Scientist: A phenylalanine on a loop beside a run of strands marks this site on our target, a bacterial phosphoesterase.

The target sequence is: MKSIGVLSDTHGYLDERIFDHFANCDEIWHAGDIGSVEIIGQLQAFKPTRIVYGNIDTPQVRALTHENLHFEVEGFRVWITHIGGAPPRYNPQVMPVLKSNTPDIFVCGHSHILRVIRDKALNNMLYINPGAAGREGFHKFRTLLRFNLHEGLISQMEAIELGKRGVVYND

The starting minibinder is: QINASIKQRYDKDDDGKPVLVVLISLVAMIDNQEYVSIEQLVFDLSDSGITEEDLNKKIEEKKKEMLKEFEEFLEEAEQ

Structure prediction before any mutation:
């Protein structure tokens, strides 16, 4: 079993509450637009990390990360990239690869809009955008995603809303 | 069975403009596998003249759209 914390679009700001929310995660996935090398260091010092860069990232950040990550974990084939689009209209540069080599889980960022959905046209691929965790962008409603992977099963999927410092949003 | 939840709150965007943030979650369990669909909506409340009734209609339309797609997915996932 692997507990996964997913975030994106930090844009140079890493909210300290992320460490509390991800404390029991086994690894962290960052879907790009990191914003500083300091954030990379903070995440890597905290947990095993998988980090892609985004369109706002400097050459220094890009040199420490990847444009695309393809890997297997707990029986899932995963692809992380920053600019993926969203179903039914994926990024034109991504869509041919999704069709020819469909992952089980596709993770992207960029839009700053939280979305978790199964794409029926792509073999029920799980599409994930964790939303934005930083303070920049049109939608500053900061979110994280957390879930478990175990031998082909997904469980305990949870979207976490980060409010203003010291504010907890509940049902 | 599909469990649906809607969370909403009034907030402000980066420019201080009033917004309504809505999170719609659908959850189903089939053979110990959890299936989840989550979507976030943000409505600008500053200059639209949009009423609470208009907002509720848009939220319900999105929820119905999500349910339709989710139910179709779940039927195929069981096969």
């Amino acid at each position: 079993m692997k507990s996964i914390g997913v975030l994106s679009d930090t844009h140079g700001y890493l909210d300290e509450r992320i460490f509390d929310h991800f404390a029991n995660c086994d690894e962290i996935w960052h879907a790009g637009d990191i914003g500083s090398v300091e954030i990379i260091g903070q995440l890597q010092a905290f947990k095993p990390t998988r980090i892609v860069y985004g369109n706002i990232d400097t050459p220094q950040v890009r040199a420490l990360t990847h444009e695309n990550l393809h890997f297997e974990v707990e029986g899932f084939r995963v692809w992380i990239t920053h600019i993926g689009g969203a179903p039914p209209r994926y990024n034109p540069q991504v869509m041919p690869v999704l069709k020819s080599n469909t992952p089980d889980i596709f993770v992207c960022g960029h839009s700053h809009i939280l979305r978790v959905i199964r794409d029926k046209a792509l073999n029920n691929m799980l599409y994930i955008n964790p939303g934005a965790a930083g303070r920049e962008g049109f939608h500053k409603f900061r979110t994280l995603l957390r879930f478990n992977l175990h031998e082909g099963l997904i469980s305990q999927m949870e979207a976490i809303e980060l409010g203003k410092r010291g504010v907890v949003y509940n049902d | 069975q599909i469990n649906a939840s809607i969370k909403q709150r009034y907030d402000k965007d980066d420019d201080g403009k009033p917004v309504l943030v809505v999170l719609i979650s659908l959850v189903a369990m089939i053979d110990n596998q959890e299936y989840v669909s989550i979507e976030q909506l943000v409505f600008d409340l500053s200059d639209s003249g949009i009423t609470e009734e208009d907002l509720n209609k848009k939220i319900e339309e999105k929820k119905k759209e999500m349910l339709k797609e989710f139910e179709e997915f779940l039927e195929e996932a069981e096969q």

How do they meet?

Colleague: All structures and binding effects here are computed, not measured. Residues numbered up to 79 are the binder's, and those above 100 the target's. That phenylalanine, F141, touches D11, V19, V21 and V42. The binder's third strand pairs with the backbone of L114 and V116, and salt bridges join R9 to E161, D14 to K140, E39 to R115 and E76 to K120.

Scientist: With that as the parent, what does D14S+Q33K+E34F+E39K do?

Colleague: Predicted affinity falls sharply, and no reliable complex emerges. In the parent, E34 hydrogen-bonds to the backbone of Q156 and M157, which a phenylalanine side chain cannot do. K39 would also face the positive R115. Either could contribute.

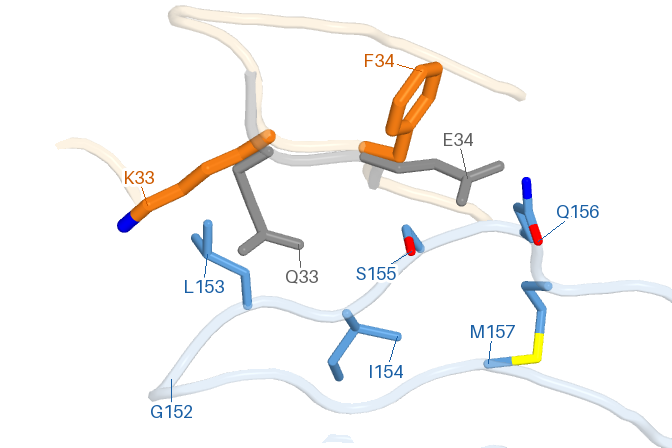
E34F and Q33K on the parent's pose near L153 and Q156, with old side chains gray, new ones orange and target residues blue. Only one of the repeated predictions is pictured each time, with dashes for its possible hydrogen bonds; the text goes by what most predictions agree on, which may be fewer bonds.

Scientist: What about Y35Q+V36A+F73E?

Colleague: This mutant is predicted to bind far more weakly, with no dependable placement. Y35 and the helix residue F73 lay against R118, and V36 against M157, so losing nonpolar surface may be responsible.

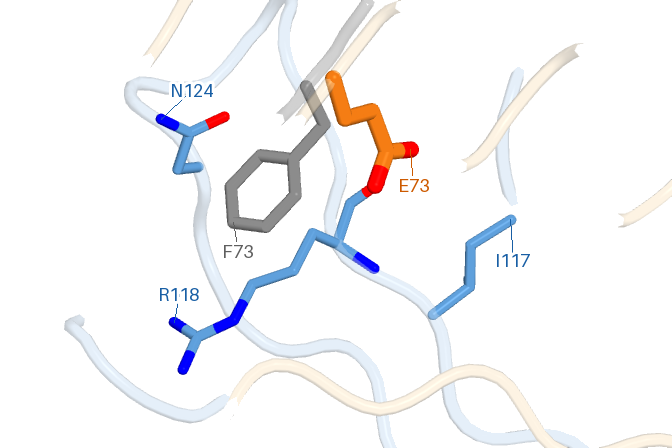
F73E beside target I117, R118 and N124.

Scientist: And D11E+L23V+E39D?

Colleague: Predicted affinity is about unchanged, so the parent stays. E11 leaves F141 and the smaller V23 only grazes L114, but D39 keeps the R115 salt bridge, suggesting a shorter acid can serve there.

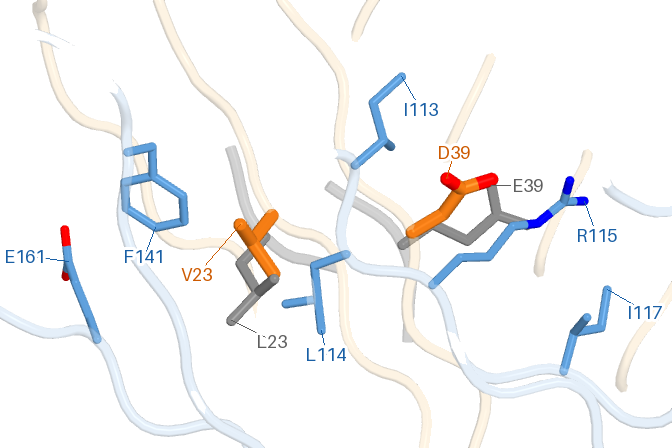
E39D and L23V near target L114 and R115.

Scientist: How does Q33D+S37Q+Q40L fare?

Colleague: The modelled interaction gets much weaker. All three lie on the third strand, where Q33 touched L153 and Q40 paired with L114. The mutant's placement is too uncertain for contacts to explain the loss.

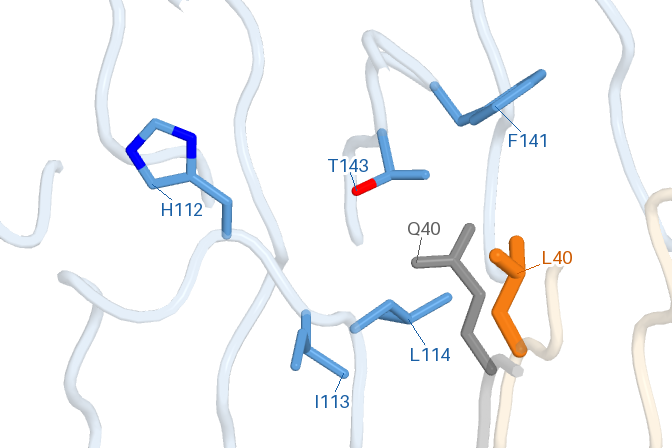
Q40L near target I113, L114 and F141.

Scientist: What happens with D14L+E39Q+E76K?

Colleague: It is predicted to diminish binding. Salt bridges to K140, R115 and K120 give way to glancing contacts, so the combined loss of charge pairing is a likely cause.

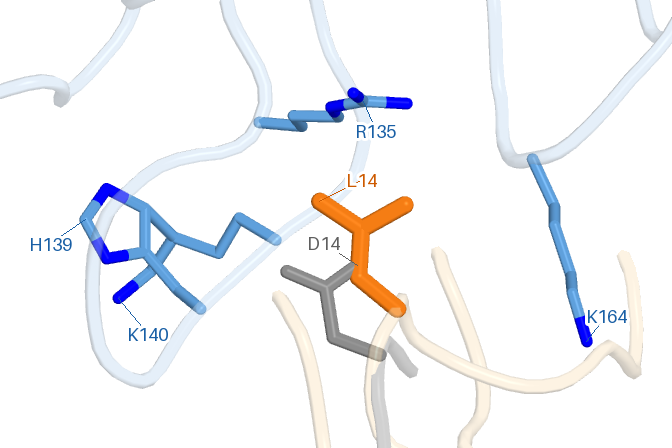
D14L near target H139 and K140, with the parent overlaid on the new pose.

Scientist: And D14E+V27K+S37Y?

Colleague: Predicted affinity rises, and this becomes the parent. On the second strand, K27 reaches the backbone of M157, where valine made no lasting contact. Y37 rests on I117, which serine only brushed. These gains may outweigh losing the bridge from position 14 to K140, along with the packing of Q40 on L114 and V42 on F141.

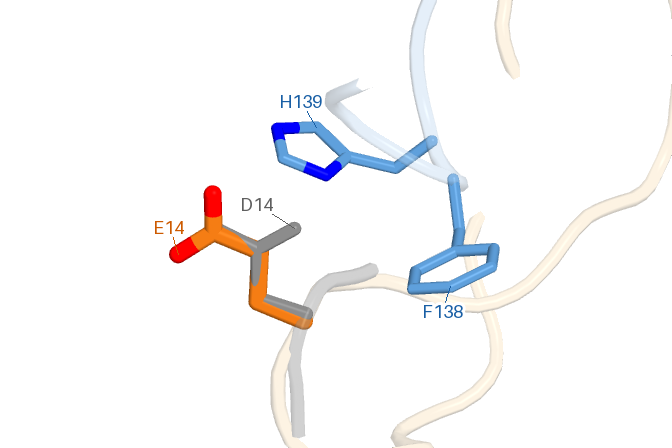
D14E near target F138 and H139, with the previous parent overlaid on the new pose.

Scientist: What does D11E+E34L+Y35I do?

Colleague: It is predicted to diminish binding greatly. I35 still touches R118, and position 11 moves from H139 to F141. L34, however, loses glutamate's hydrogen bonds to I154, Q156 and M157, plausibly the main cost.

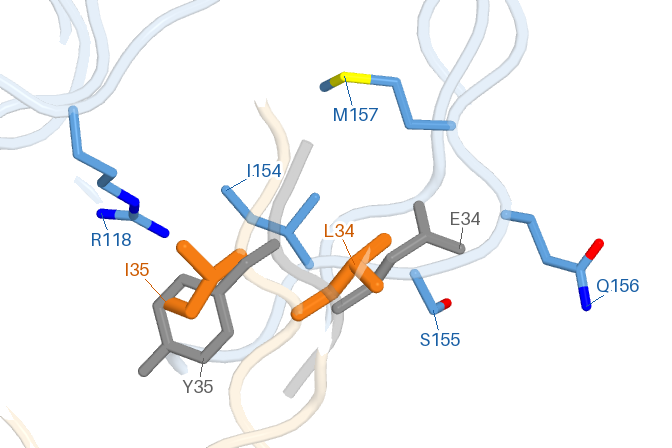
E34L and Y35I near target R118, S155 and M157.

Scientist: How about S25I+Q40S+D54E+E78K?

Colleague: The mutant is predicted to bind more tightly, and all four mutations carry forward. Q40 lay against I113, whereas S40 hydrogen-bonds to the L114 backbone and touches F141. I25 just reaches A159, whose backbone gains a hydrogen bond from K7. The helix mutations make no persistent target contact, so the strand changes seem likelier contributors.

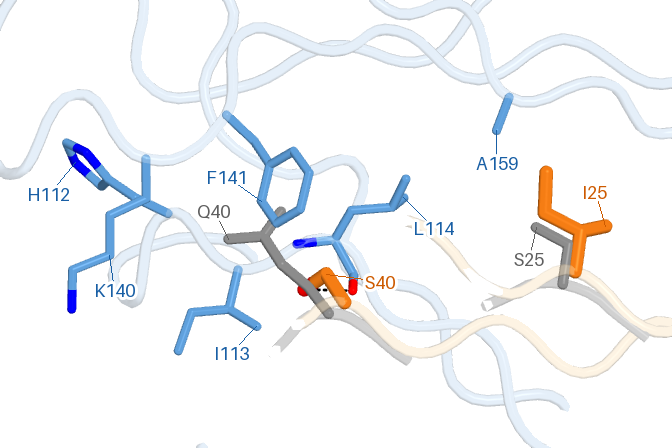
Q40S and S25I near target L114, F141 and A159.

Scientist: And V21D+Y37F+E39L?

Colleague: The modelled interaction gets weaker. F37 retains I117, but L39 cannot form the R115 salt bridge, and D21 puts a charge against the ring of F141. Both look like poor chemical matches.

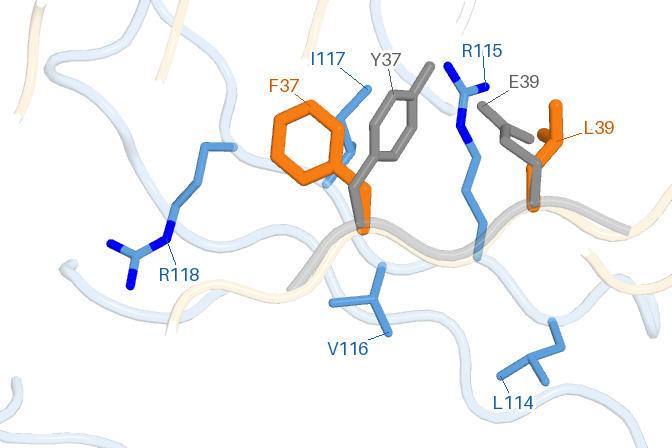
Y37F and E39L near target R115, I117 and R118.

Scientist: What comes of K7E+R9Q+N32M?

Colleague: Predicted affinity falls steeply. The binder shifts, and although M32 gains packing on L153, Q9 loses the E161 salt bridge while E7 brings a like charge near that glutamate. The first strand probably needs positive charge here.

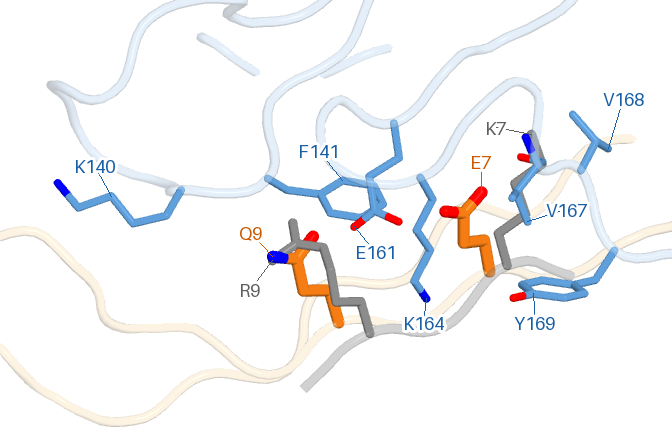
R9Q and K7E near target F141 and E161.

Scientist: And R9A+L23M+K27V+S40N?

Colleague: Binding is predicted to be much weaker. A9 gives up the E161 bridge, V27 the hydrogen bond to M157, and N40 the one to L114. M23 trades F141 for A159. No single loss can be blamed.

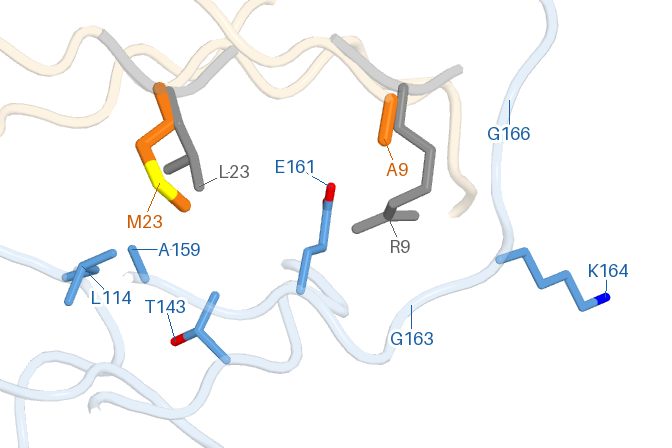
R9A and L23M near target L114, A159 and E161.

Scientist: What about L23I+E34Y+V42I+E76K?

Colleague: The modelled interaction weakens greatly, leaving no trustworthy arrangement. Y34 removes the carboxylate that bonded to the target backbone, and K76 would face its former partner K120 with a like charge. Both are plausible causes.

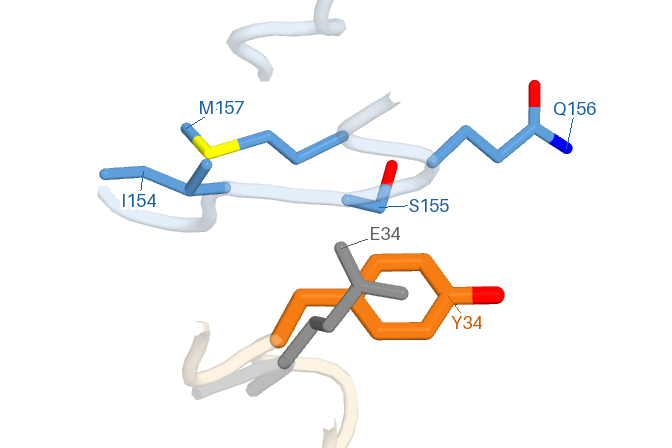
E34Y laid onto the parent's pose beside target I154 through M157.

Scientist: How does K27R+E34S+E39D fare?

Colleague: Predicted affinity drops a long way. The binder shifts, with R27 bonding to Y169 instead of M157, and the backbone at position 34 pairing with Q156 instead of I154. D39 still bridges to R115 and was tolerated earlier, which points toward the other two mutations.

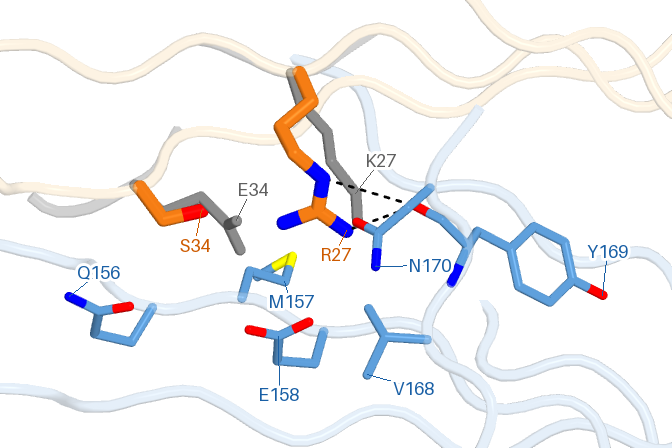
E34S and K27R near target Q156, M157 and Y169, with the parent overlaid on the new pose.

Scientist: And L23A+V36F+L41I+F73W?

Colleague: It is predicted to bind far more weakly, and its position is unresolved. Alanine may be too small to cover L114 and F141 as L23 did, while phenylalanine may crowd V36's place against V116 and M157.

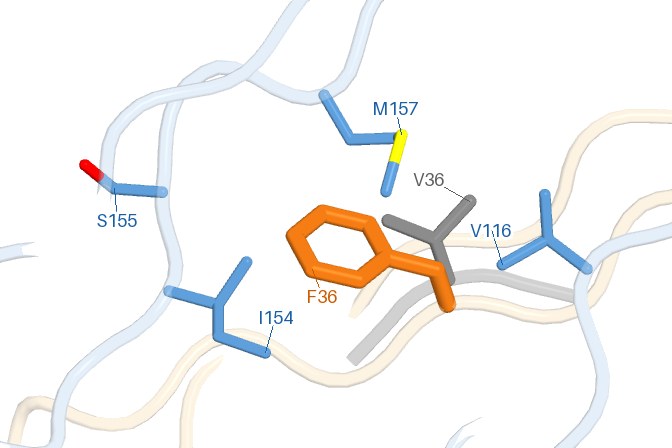
V36F near target V116 and M157.

Scientist: What does R9S+D13N+E34L+F73E do?

Colleague: Predicted affinity falls substantially. E73 gains a salt bridge to R118 but leaves K120 and N124. S9 holds E161 by a hydrogen bond in place of a salt bridge, and L34 keeps its backbone pairing but loses the bonds to Q156 and M157. The new bridge apparently cannot compensate.

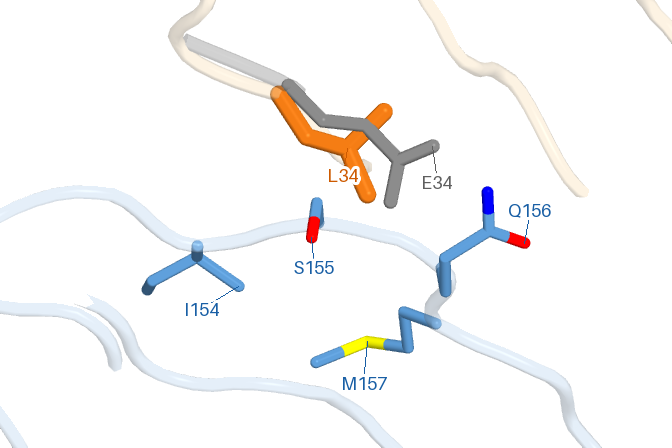
E34L beside target I154 through M157.

Scientist: And R9I+Q33N+S46D?

Colleague: The modelled interaction gets far weaker. In a shifted pose, I9 touches E161 without balancing its charge, and the shorter N33 loses the hydrogen bond to I154. Either may matter more than D46, which stays clear of the target.

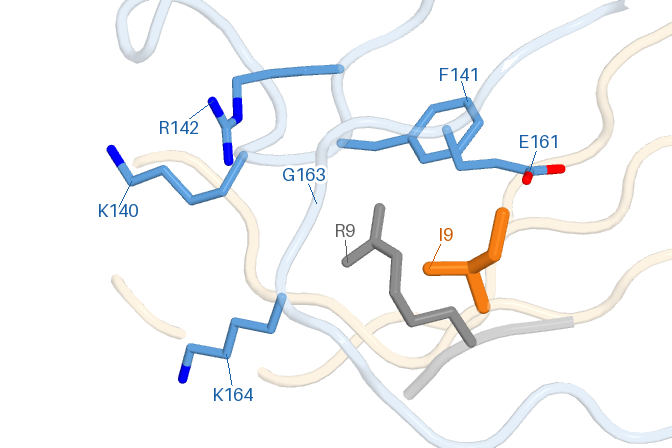
R9I near target F141 and E161.

Scientist: What about R9K+V22I+Y37A?

Colleague: That is predicted to diminish binding. K9 keeps the charge but loses the E161 bridge, suggesting arginine's reach or shape matters. A37 gives up the packing on I117, and I22 has no lasting contact.

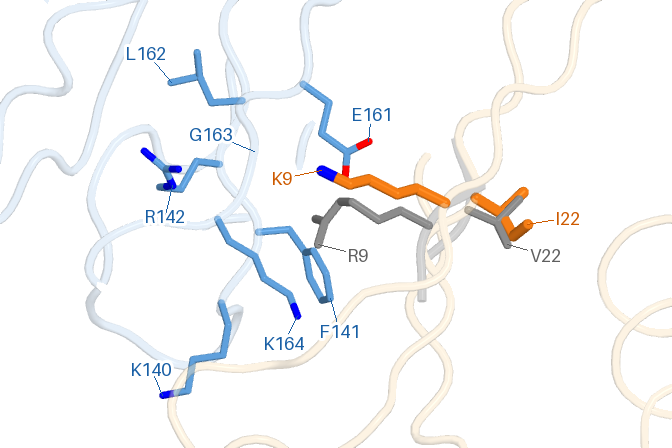
R9K and V22I near target F141, E161 and K164.

Scientist: And D11F+Y35E+S40M?

Colleague: Predicted affinity rises, and the mutant becomes the parent. The binder shifts, and F11 lies against K140 and F141, where aspartate only skimmed K164. E35 replaces packing on R118 with a salt bridge. M40 pairs with the L114 backbone and nestles among I113, L114, H139 and F141. Better nonpolar coverage and charge pairing may both help.

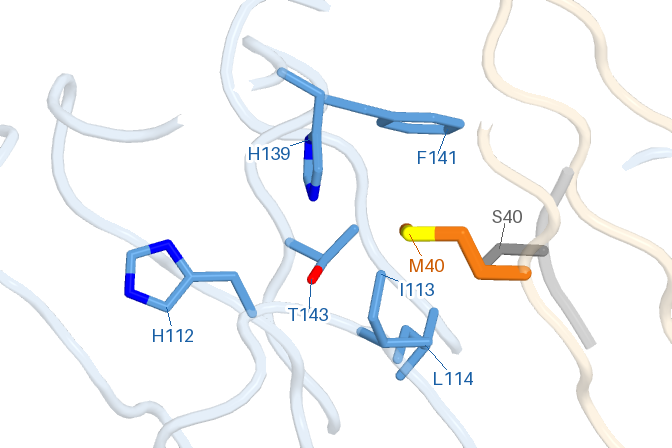
S40M among target I113, L114, H139 and F141.

Scientist: Which design is best overall?

Colleague: That one, which is predicted to bind far more tightly than the start. It carries D11F+D14E+S25I+V27K+Y35E+S37Y+Q40M+D54E+E78K.

Its sequence is: QINASIKQRYFKDEDGKPVLVVLIILKAMIDNQEEVYIEMLVFDLSDSGITEEELNKKIEEKKKEMLKEFEEFLEEAKQ

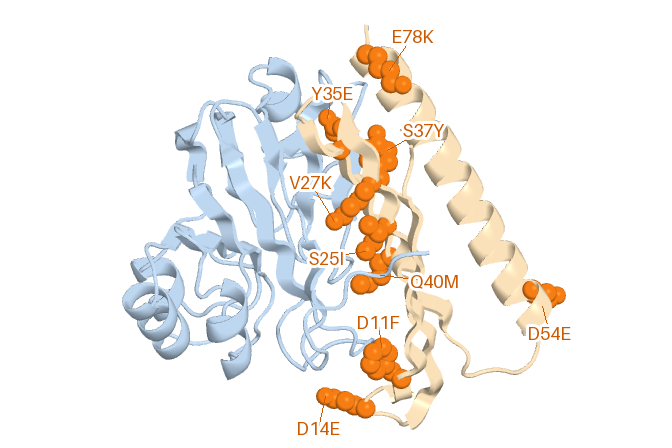
The final complex, with the target pale blue, the binder pale orange and side chains changed from the start as orange spheres.

Scientist: So what does this target want from a binder?

Colleague: The mutations came in groups, so individual preferences are inferences. The predictions favor a strand whose positions 34, 38 and 40 pair with the backbone of I154, V116 and L114. Along it, they favor glutamate at 34 for the Q156 and M157 backbone, a compact valine at 36, and an aromatic ring at 37 over I117. Nonpolar F11, V21, L23 and M40 surround F141, while K27 reaches M157 and F73 covers R118 and N124.

They also favor complementary charges: arginine at 9 for E161, and acids at 35, 39 and 76 for R118, R115 and K120. They argue against replacing R9 or E34, since every such mutant loses predicted affinity, and against crowding position 36 or placing like charges opposite E161, R115 or K120.